The target is a DUF1579 domain-containing protein from Myxococcota.

Target sequence: MARLIDIASAPTTPFEPTNHHTRLVALAGLWEGQTTTWLDPNAPAEESRIEMRVESVLGGRFLRIQYASVIIGKPHAGEMLVAYEKDEQRYSLAWIDSFHTGSALMLSTGTRAPSVDGAISVLGSYAAGDQRWGWRTVIHPHPERLVIEAVNIAPDGTEYPALKTQLARV

Starting nanobody, numbered sequentially along its chain: EVKLVESGGGLVQPGGSLRLSCAASGSLGALSDTGWYRQTPGKQRDLVADISDDGSTYYGDSVKGRFTISRDNTKNTVYLQMNSLKPEDTAVYYCYGYYSSAFMYWGQGTQVTVSS

Predicted complex (target, then binder):
Amino acid sequence: MARLIDIASAPTTPFEPTNHHTRLVALAGLWEGQTTTWLDPNAPAEESRIEMRVESVLGGRFLRIQYASVIIGKPHAGEMLVAYEKDEQRYSLAWIDSFHTGSALMLSTGTRAPSVDGAISVLGSYAAGDQRWGWRTVIHPHPERLVIEAVNIAPDGTEYPALKTQLARV
Amino acid sequence: EVKLVESGGGLVQPGGSLRLSCAASGSLGALSDTGWYRQTPGKQRDLVADISDDGSTYYGDSVKGRFTISRDNTKNTVYLQMNSLKPEDTAVYYCYGYYSSAFMYWGQGTQVTVSS
């Protein structure tokens, strides 16, 4: 009797990674640390503990990030899917978060980045009432210390710090 | 821009009840969450209650079972029903609201004092 393929281990066609994919895969593992959150530019930032699982998926094509934390005294969780789009030569990031994106999926894209260097920077946006704000996510990849920052961008272009997550391997 | 105005605070004896109201100048349906914080002198502010745009509620541990948050979108008002009040509930209560990742909006605060 033929058994159904286990979806978690189902084969895909081979993938030929770029250096960008290789540096993303190097982030795989379990991480913990602290998030600083700026909910109000006129008040102190909020600090919270965060736990994060980072996985390479689909033969190294994408990085999946899952995390749990607390914000405004409420538990919250989120996920990010990080890509380097080989044909576009750019990074992109899809984000879902029970507090920050609610029921929306935020897609953020970078500018053309054909070589491996520096931080990964991607720009998205979200609706706030009848206005649209920008949201920049910056990932500072390092095998032993992972930093993820976000910047809130007002409709007039003014930038405010939004998040800073600093992680060490578990 | 949403403006929030609290009302309904005051002096009440232990075991009593009070209902706070938070009137919004904009549509409450546009906010992802609205709720209440409180600030006690000398302590960090703590979350009292939160209600999401889908009606889901969340309560701080110290008030769970005694306080109820609700929202009336036709009146653009969020309510906090506070029952079985204790002296430890004495604080300034602030209404808040926000859009997902945007900044929070705050009211001016309303004093609740629980004292014999």

All structures and binding changes here are computed rather than measured, and reflect how a prediction model rates each variant's interface.

## Asp50Gly, Tyr96Pro and Tyr99Phe

How would you describe the impact of Asp50Gly, Tyr96Pro and Tyr99Phe on binding?

Negative, the prediction says, so the starting design remains the current lead. There, binder Asp50 forms a salt bridge with target Lys74, Tyr96 rests on target Ile72, and Tyr99 lies against target Ala128 and Gly129. The variant cannot be placed reliably. Losing the charge or putting proline into a strand could hurt, but neither effect is isolated.

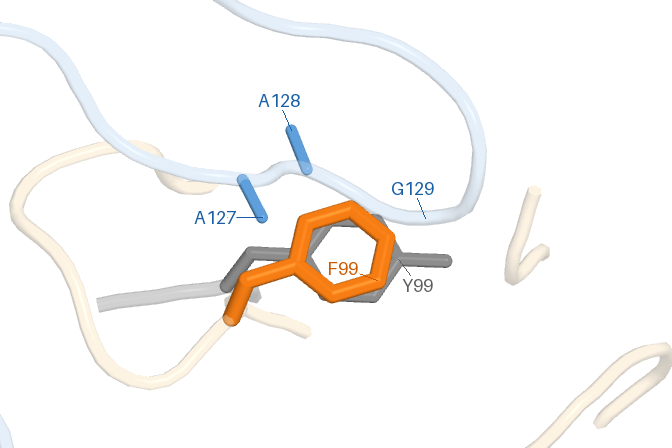
Tyr99Phe beside target Ala127, Ala128 and Gly129, with the old side chain gray, the new one orange and target residues blue. Dashes in these pictures mark polar contacts in a single prediction; the discussion ignores those that don't recur across predictions.

## Tyr98Arg and Met104Val

Does the design with Tyr98Arg and Met104Val bind less well than the current lead?

No, it is predicted to bind better, and it becomes the current lead. Binder Arg98 keeps the tyrosine's contact with target Phe99 but leaves Ile72. Val104 gives up the methionine's packing and backbone hydrogen bond with target Leu39. The binder also shifts, and its Ser52 gains a hydrogen bond to target Lys74. Since both mutated positions lose contacts, the benefit may come from this repositioning.

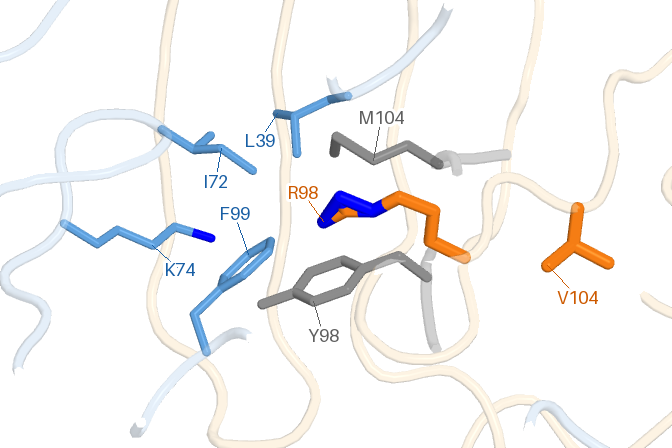
Tyr98Arg and Met104Val with target Leu39, Ile72, Lys74 and Phe99.

## Ala102Phe

Imagine a binder that differs from the current lead only by Ala102Phe. How would its affinity compare?

Its predicted affinity is far lower, and the design is dropped. Binder Ala102 fits against target Tyr126 and Trp133, with a hydrogen bond from its backbone to that tyrosine. A bulky ring may not fit this arrangement of the CDR3 loop, though there is no dependable model of the complex to confirm it.

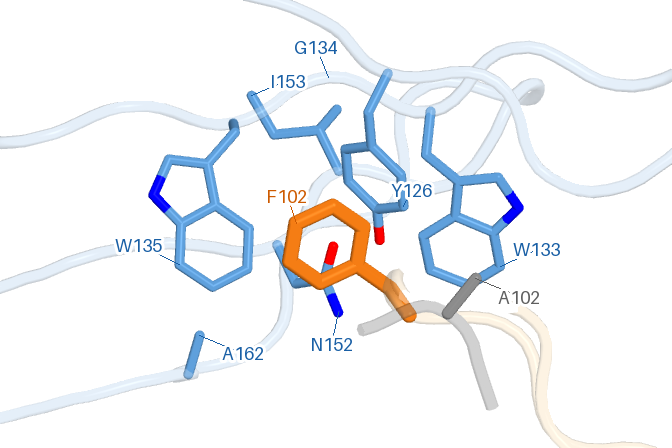
Ala102Phe laid onto the earlier design's pose, near target Tyr126, Trp133, Trp135 and Asn152.

## Tyr99Phe

If we swap in Tyr99Phe alone, does the binder hold onto the target any differently?

Yes, its predicted hold weakens, so tyrosine stays. Binder Tyr99 lies against target Ala128 and Gly129, whereas phenylalanine finds no lasting contact. The binder shifts, and its Ser52 loses the bond to target Lys74. Only a hydroxyl has been removed, which suggests that this polar tip helps seat the ring.

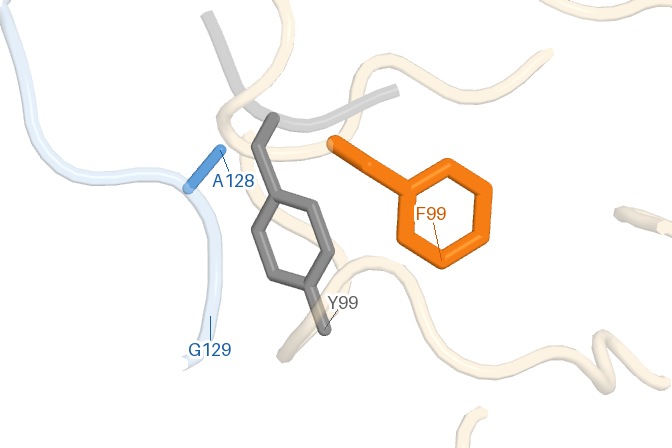
Tyr99Phe beside target Ala128 and Gly129.

## Tyr58Asp and Ala102Phe

What impact do Tyr58Asp and Ala102Phe together have on binding?

A strongly negative one is predicted, and the current lead stands. Aspartate replaces a binder ring that rests on target Ile72 and Gly73, while phenylalanine again replaces the small residue beside target Tyr126 and Trp133. Lost packing and crowding are plausible causes, but the variant's placement is too uncertain to tell.

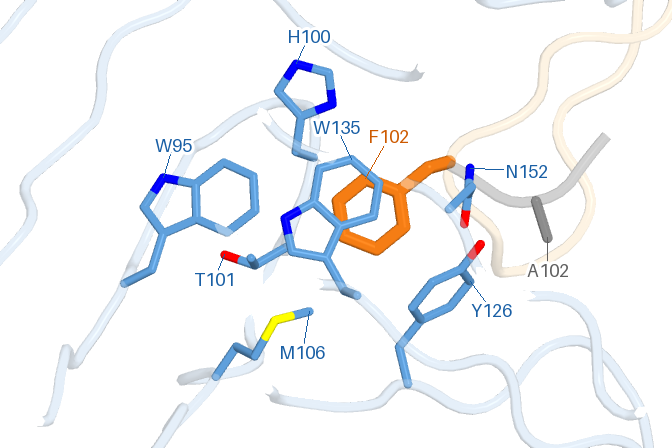
Ala102Phe among target residues including Trp95, His100, Tyr126 and Trp135.

## Ser101Met, Ala102Phe and Val104Phe

Does combining Ser101Met, Ala102Phe and Val104Phe make the design bind less well?

No, modelled binding improves, and all three pass into the current lead. Binder Met101 trades the serine's hydrogen bonds with target His100 and Asn152 for broader packing, adding Trp95, His100 and Met106 to Tyr126 and Trp135. Binder Phe102 leaves the alanine's site for target Thr37, Trp38, His100, Trp135, Ala162 and Leu163, and its backbone takes over the bond to Asn152. Binder Phe104 reaches target Leu39, Ile72 and Phe99, where valine had no stable partner.

Large nonpolar side chains suit such an aromatic-rich surface. Since Ala102Phe alone fares badly, its fit probably depends on one or both companion mutations and the accompanying shift in pose.

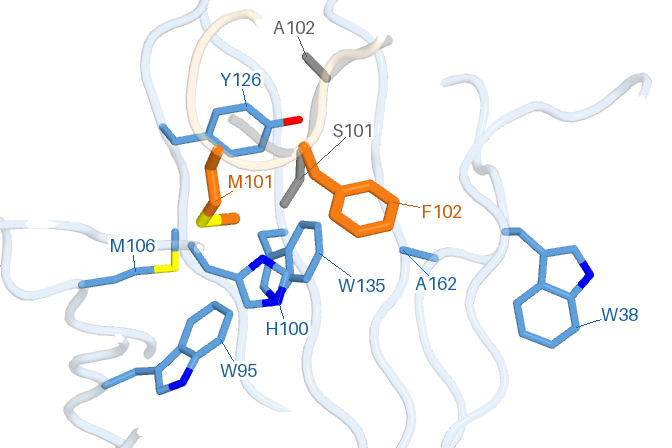
Ala102Phe and Ser101Met with target Trp38, Trp95, His100, Met106, Tyr126, Trp135 and Ala162.

## Asp33Ser, Tyr96Asp and Phe103Ser

Suppose the current lead acquires Asp33Ser, Tyr96Asp and Phe103Ser. How would its affinity compare?

It is expected to be much lower, so none is kept. Binder Ser33 loses the salt bridge to target Lys74, Asp96 loses the packing on target Ile72, and Ser103 only grazes target Trp133, where phenylalanine had packed. Any of these losses could contribute.

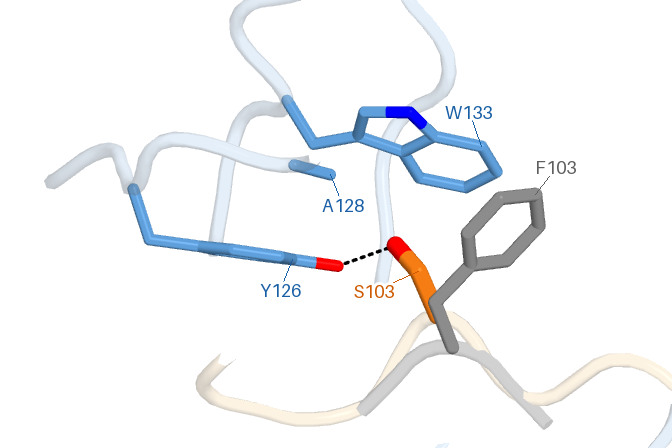
Phe103Ser near target Tyr126, Ala128 and Trp133.

## Ser100Asn

If we introduce Ser100Asn, does the binder's hold change?

Yes, it loosens in the prediction, and serine stays. Binder Ser100 nestles against target Tyr126 and Ala128 and hydrogen bonds to the Ala127 backbone. Asparagine merely brushes this patch, and neighboring binder Tyr99 loses its bond to the target Gly129 backbone. The longer amide may be too large to sit so close.

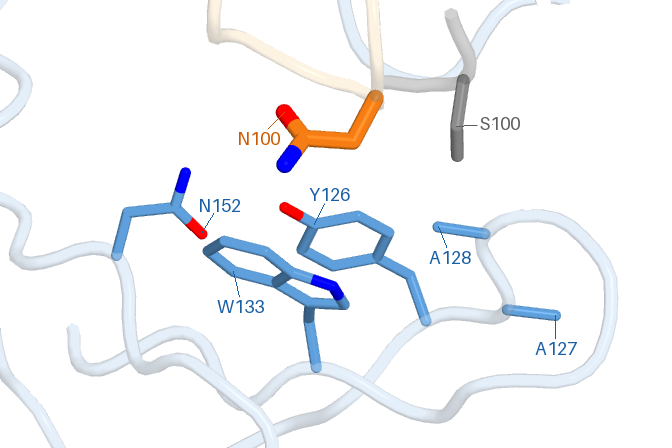
Ser100Asn with target Tyr126, Ala127, Ala128, Trp133 and Asn152.

## Tyr99Asp and Phe102Met

How would you describe the effect of Tyr99Asp and Phe102Met on binding?

Sharply negative, by the model's estimate, and both are discarded. Binder Asp99 hardly reaches target Ala128 and Gly129 and lacks the tyrosine's hydrogen bond. Met102 retains target His100 and Trp135 but loses Thr37, Trp38, Ala162, Leu163 and the bond to Asn152. A flexible chain seems to fill this site less fully than a ring, although either mutation could drive the decline.

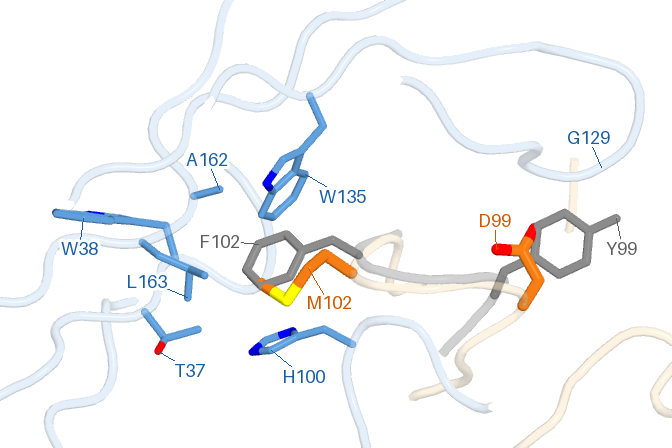
Phe102Met and Tyr99Asp with target residues including Trp38, His100, Gly129 and Trp135.

## Asp33Val and Met101Ile

Does the design with Asp33Val and Met101Ile bind less well than the current lead?

Yes, far less well in the prediction, so it is set aside. Binder Val33 cannot form the salt bridge to target Lys74. Ile101 picks up target Thr101 but loses Trp95 and Trp135, perhaps because it fills the site differently from unbranched methionine. The two effects cannot be separated here.

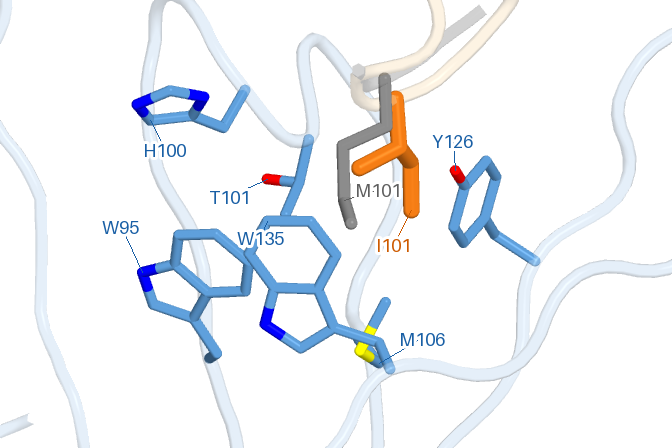
Met101Ile among target Trp95, His100, Thr101, Met106, Tyr126 and Trp135.

## Arg98Tyr

Imagine that only Arg98Tyr is applied, restoring the starting residue. How would affinity compare?

Computed affinity is lower, and arginine stays. Binder Arg98 both packs against target Phe99 and hydrogen bonds to its backbone. Tyrosine keeps the packing and adds contact with target Ile72 and a bond to Lys74, but loses the backbone bond. Binder Tyr99 also loses its bond to target Gly129. The new contacts apparently do not repay the losses.

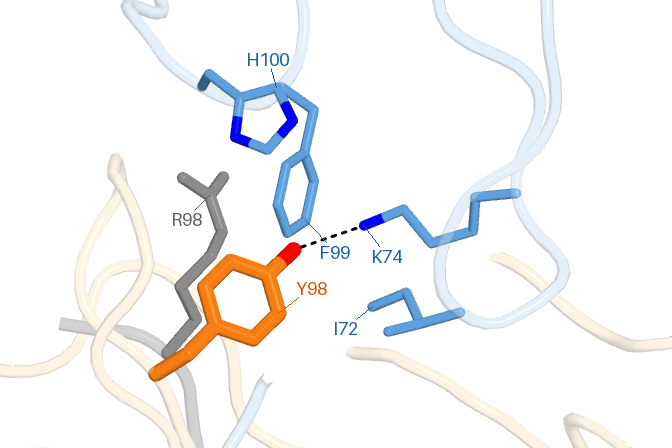
Arg98Tyr beside target Ile72, Lys74, Phe99 and His100.

## Met101Val and Phe102Arg

If we swap in Met101Val and Phe102Arg, does the binder hold on any differently?

Yes, its modelled hold is much weaker, and neither is kept. Binder Val101 retains the methionine's partners and adds a backbone hydrogen bond with target His100. Arg102, however, loses the ring's broad packing and lies only against target Tyr126 and Asn152. Putting a charge at this largely nonpolar site is the likelier problem, though it is not tested alone.

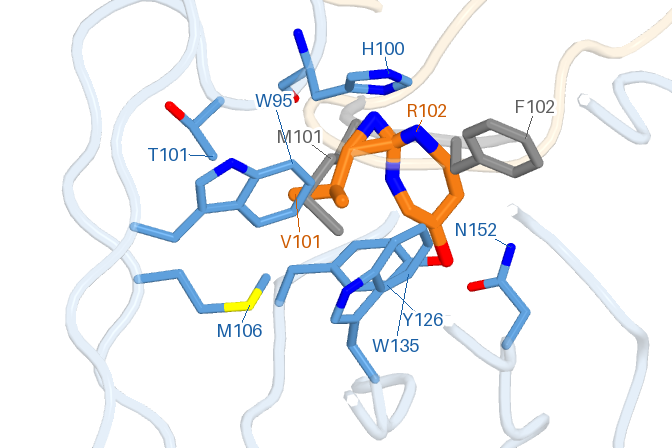
Met101Val and Phe102Arg with target residues including His100, Tyr126, Trp135 and Asn152.

## Asp33Asn, Arg98Lys and Tyr99Ser

What is the impact of Asp33Asn, Arg98Lys and Tyr99Ser on binding?

Very negative, according to the prediction, so the current lead is unchanged. Binder Lys98 preserves the arginine's interactions with target Phe99. Neutral Asn33 gives up the salt bridge to target Lys74, and short Ser99 no longer reaches target Ala128 or Gly129. The contacts point toward these last two mutations without deciding between them.

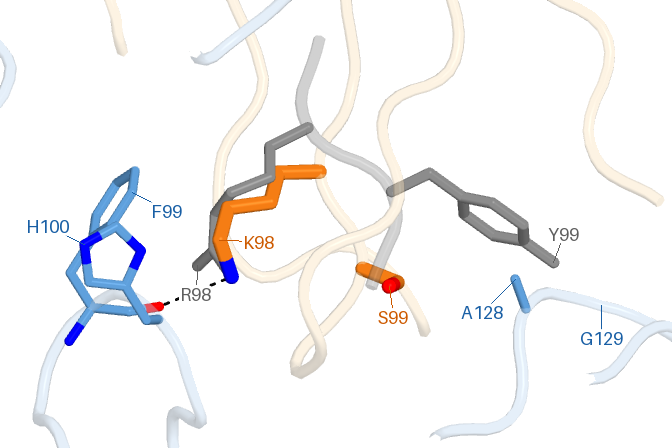
Arg98Lys and Tyr99Ser with target Phe99, His100, Ala128 and Gly129.

## Arg98Ile

Does the Arg98Ile design bind less well than the current lead?

Yes, predicted binding is weaker, and Arg98 remains. Isoleucine still touches target Phe99, but its side chain cannot hydrogen bond to that residue's backbone. Binder Phe102 also loses contact with target Thr37 and Trp38. Together with the tyrosine result, this suggests that position 98 benefits from a long hydrogen bond donor able to reach the backbone.

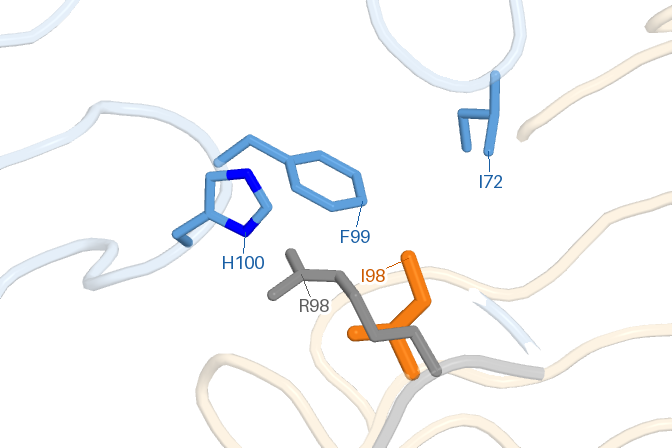
Arg98Ile beside target Ile72, Phe99 and His100.

## Tyr99Leu and Phe104Glu

Picture the current lead with Tyr99Leu and Phe104Glu. How would its affinity compare?

It is predicted to fall steeply, and both are rejected. No trustworthy pose emerges, so only the old contacts offer clues. Leucine lacks the hydroxyl of binder Tyr99, which bonds to target Gly129, and glutamate brings a charge to where binder Phe104 meets the hydrophobic target residues Leu39, Ile72 and Phe99.

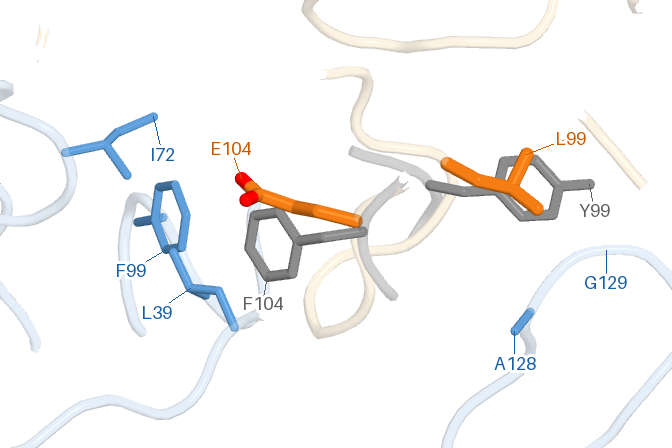
Phe104Glu and Tyr99Leu with target Leu39, Ile72, Phe99, Ala128 and Gly129.

## Tyr96Leu

If we introduce Tyr96Leu, does the binder hold onto the target any differently?

Yes, it is predicted to hold on better, and this becomes the current lead. Binder Leu96 only skims target Ile72, against which tyrosine had packed, so its own contacts do not explain the gain. The smaller residue may let CDR3 settle differently: binder Arg98 gains a hydrogen bond to the target His100 backbone and binder Phe102 packs against target Asn152, although some other contacts disappear.

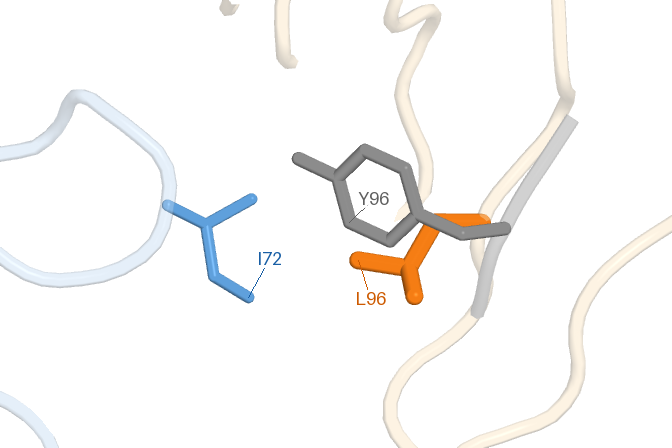
Tyr96Leu beside target Ile72.

## Asp33Leu and Phe103Gln

How would you describe the impact of Asp33Leu and Phe103Gln on binding?

Positive, the model predicts, and both join the current lead. By now binder Asp33 has only a glancing contact with target Lys74, so there is no salt bridge to lose, and Leu33 lightly touches target Lys74 and Phe99. Binder Gln103 rests on target Trp133 as phenylalanine did. These small differences leave the improvement unexplained.

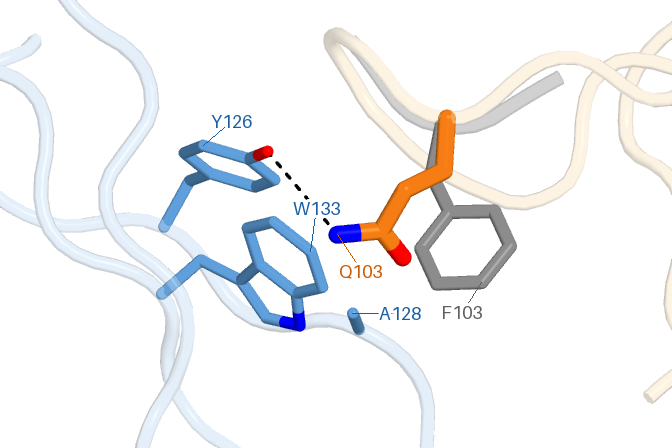
Phe103Gln near target Tyr126, Ala128 and Trp133.

## Tyr58Phe and Gln103Glu

Does the design with Tyr58Phe and Gln103Glu bind less well than the current lead?

Yes, computed binding is far weaker, and neither is adopted. Binder residue 58 still packs against target Lys74, and residue 103 against target Trp133, so the contacts show no cause. The missing hydroxyl, or the cost of holding a negative charge against tryptophan, could be responsible.

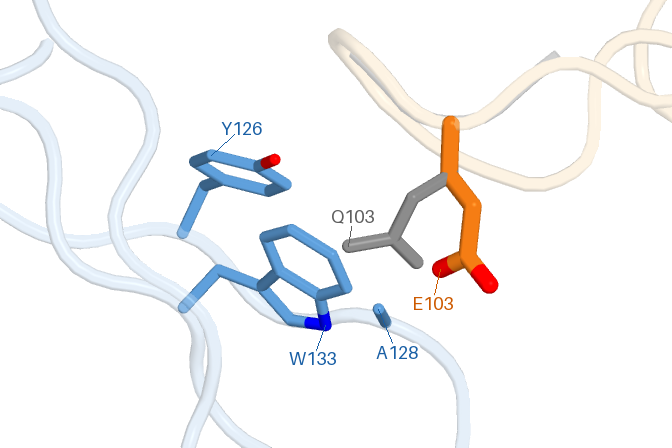
Gln103Glu near target Tyr126, Ala128 and Trp133.

## What this target wants

Which design comes out best?

It carries Asp33Leu, Tyr96Leu, Tyr98Arg, Ser101Met, Ala102Phe, Phe103Gln and Met104Phe relative to the start. Its predicted binding is far better, and its interface is modelled with confidence.

Final sequence: EVKLVESGGGLVQPGGSLRLSCAASGSLGALSLTGWYRQTPGKQRDLVADISDDGSTYYGDSVKGRFTISRDNTKNTVYLQMNSLKPEDTAVYYCLGRYSMFQFYWGQGTQVTVSS

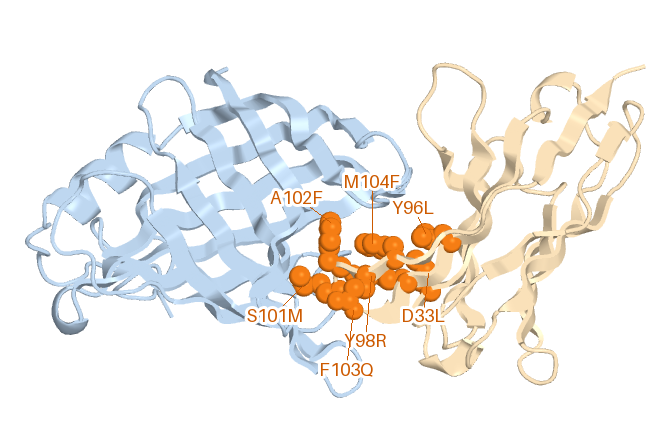
The whole final complex, with the target pale blue, the binder pale orange and side chains that differ from the start as orange spheres.

What do the predictions favor in a binder?

They favor a CDR3 with large hydrophobic side chains, introduced together: Met101 against target Trp95, Met106, Tyr126 and Trp135; Phe102 against target His100, Trp135, Ala162 and Leu163; and Phe104 against target Leu39 and Phe99. Single mutations support binder Arg98 for bonding to the target backbone, Tyr99 and a small Ser100 beside target Ala128, and leucine over tyrosine at 96. Binder Leu33 and a neutral Gln103 on target Trp133 are supported only as a pair. Outside CDR3, the final model pairs binder Asp50 and Tyr58 with target Lys74, Tyr37 with target Ile72, and Arg45 and Trp106 with target Asp40.

The predictions discourage replacing binder Tyr99, lengthening Ser100 to asparagine, or adding Phe102 without its companion mutations. Designs with acidic residues at 58, 96, 99, 103 or 104, arginine at 102, or isoleucine or valine at 101 all fare much worse. Each of those comes with other mutations, so they are best treated as risks to avoid whose individual costs remain unknown.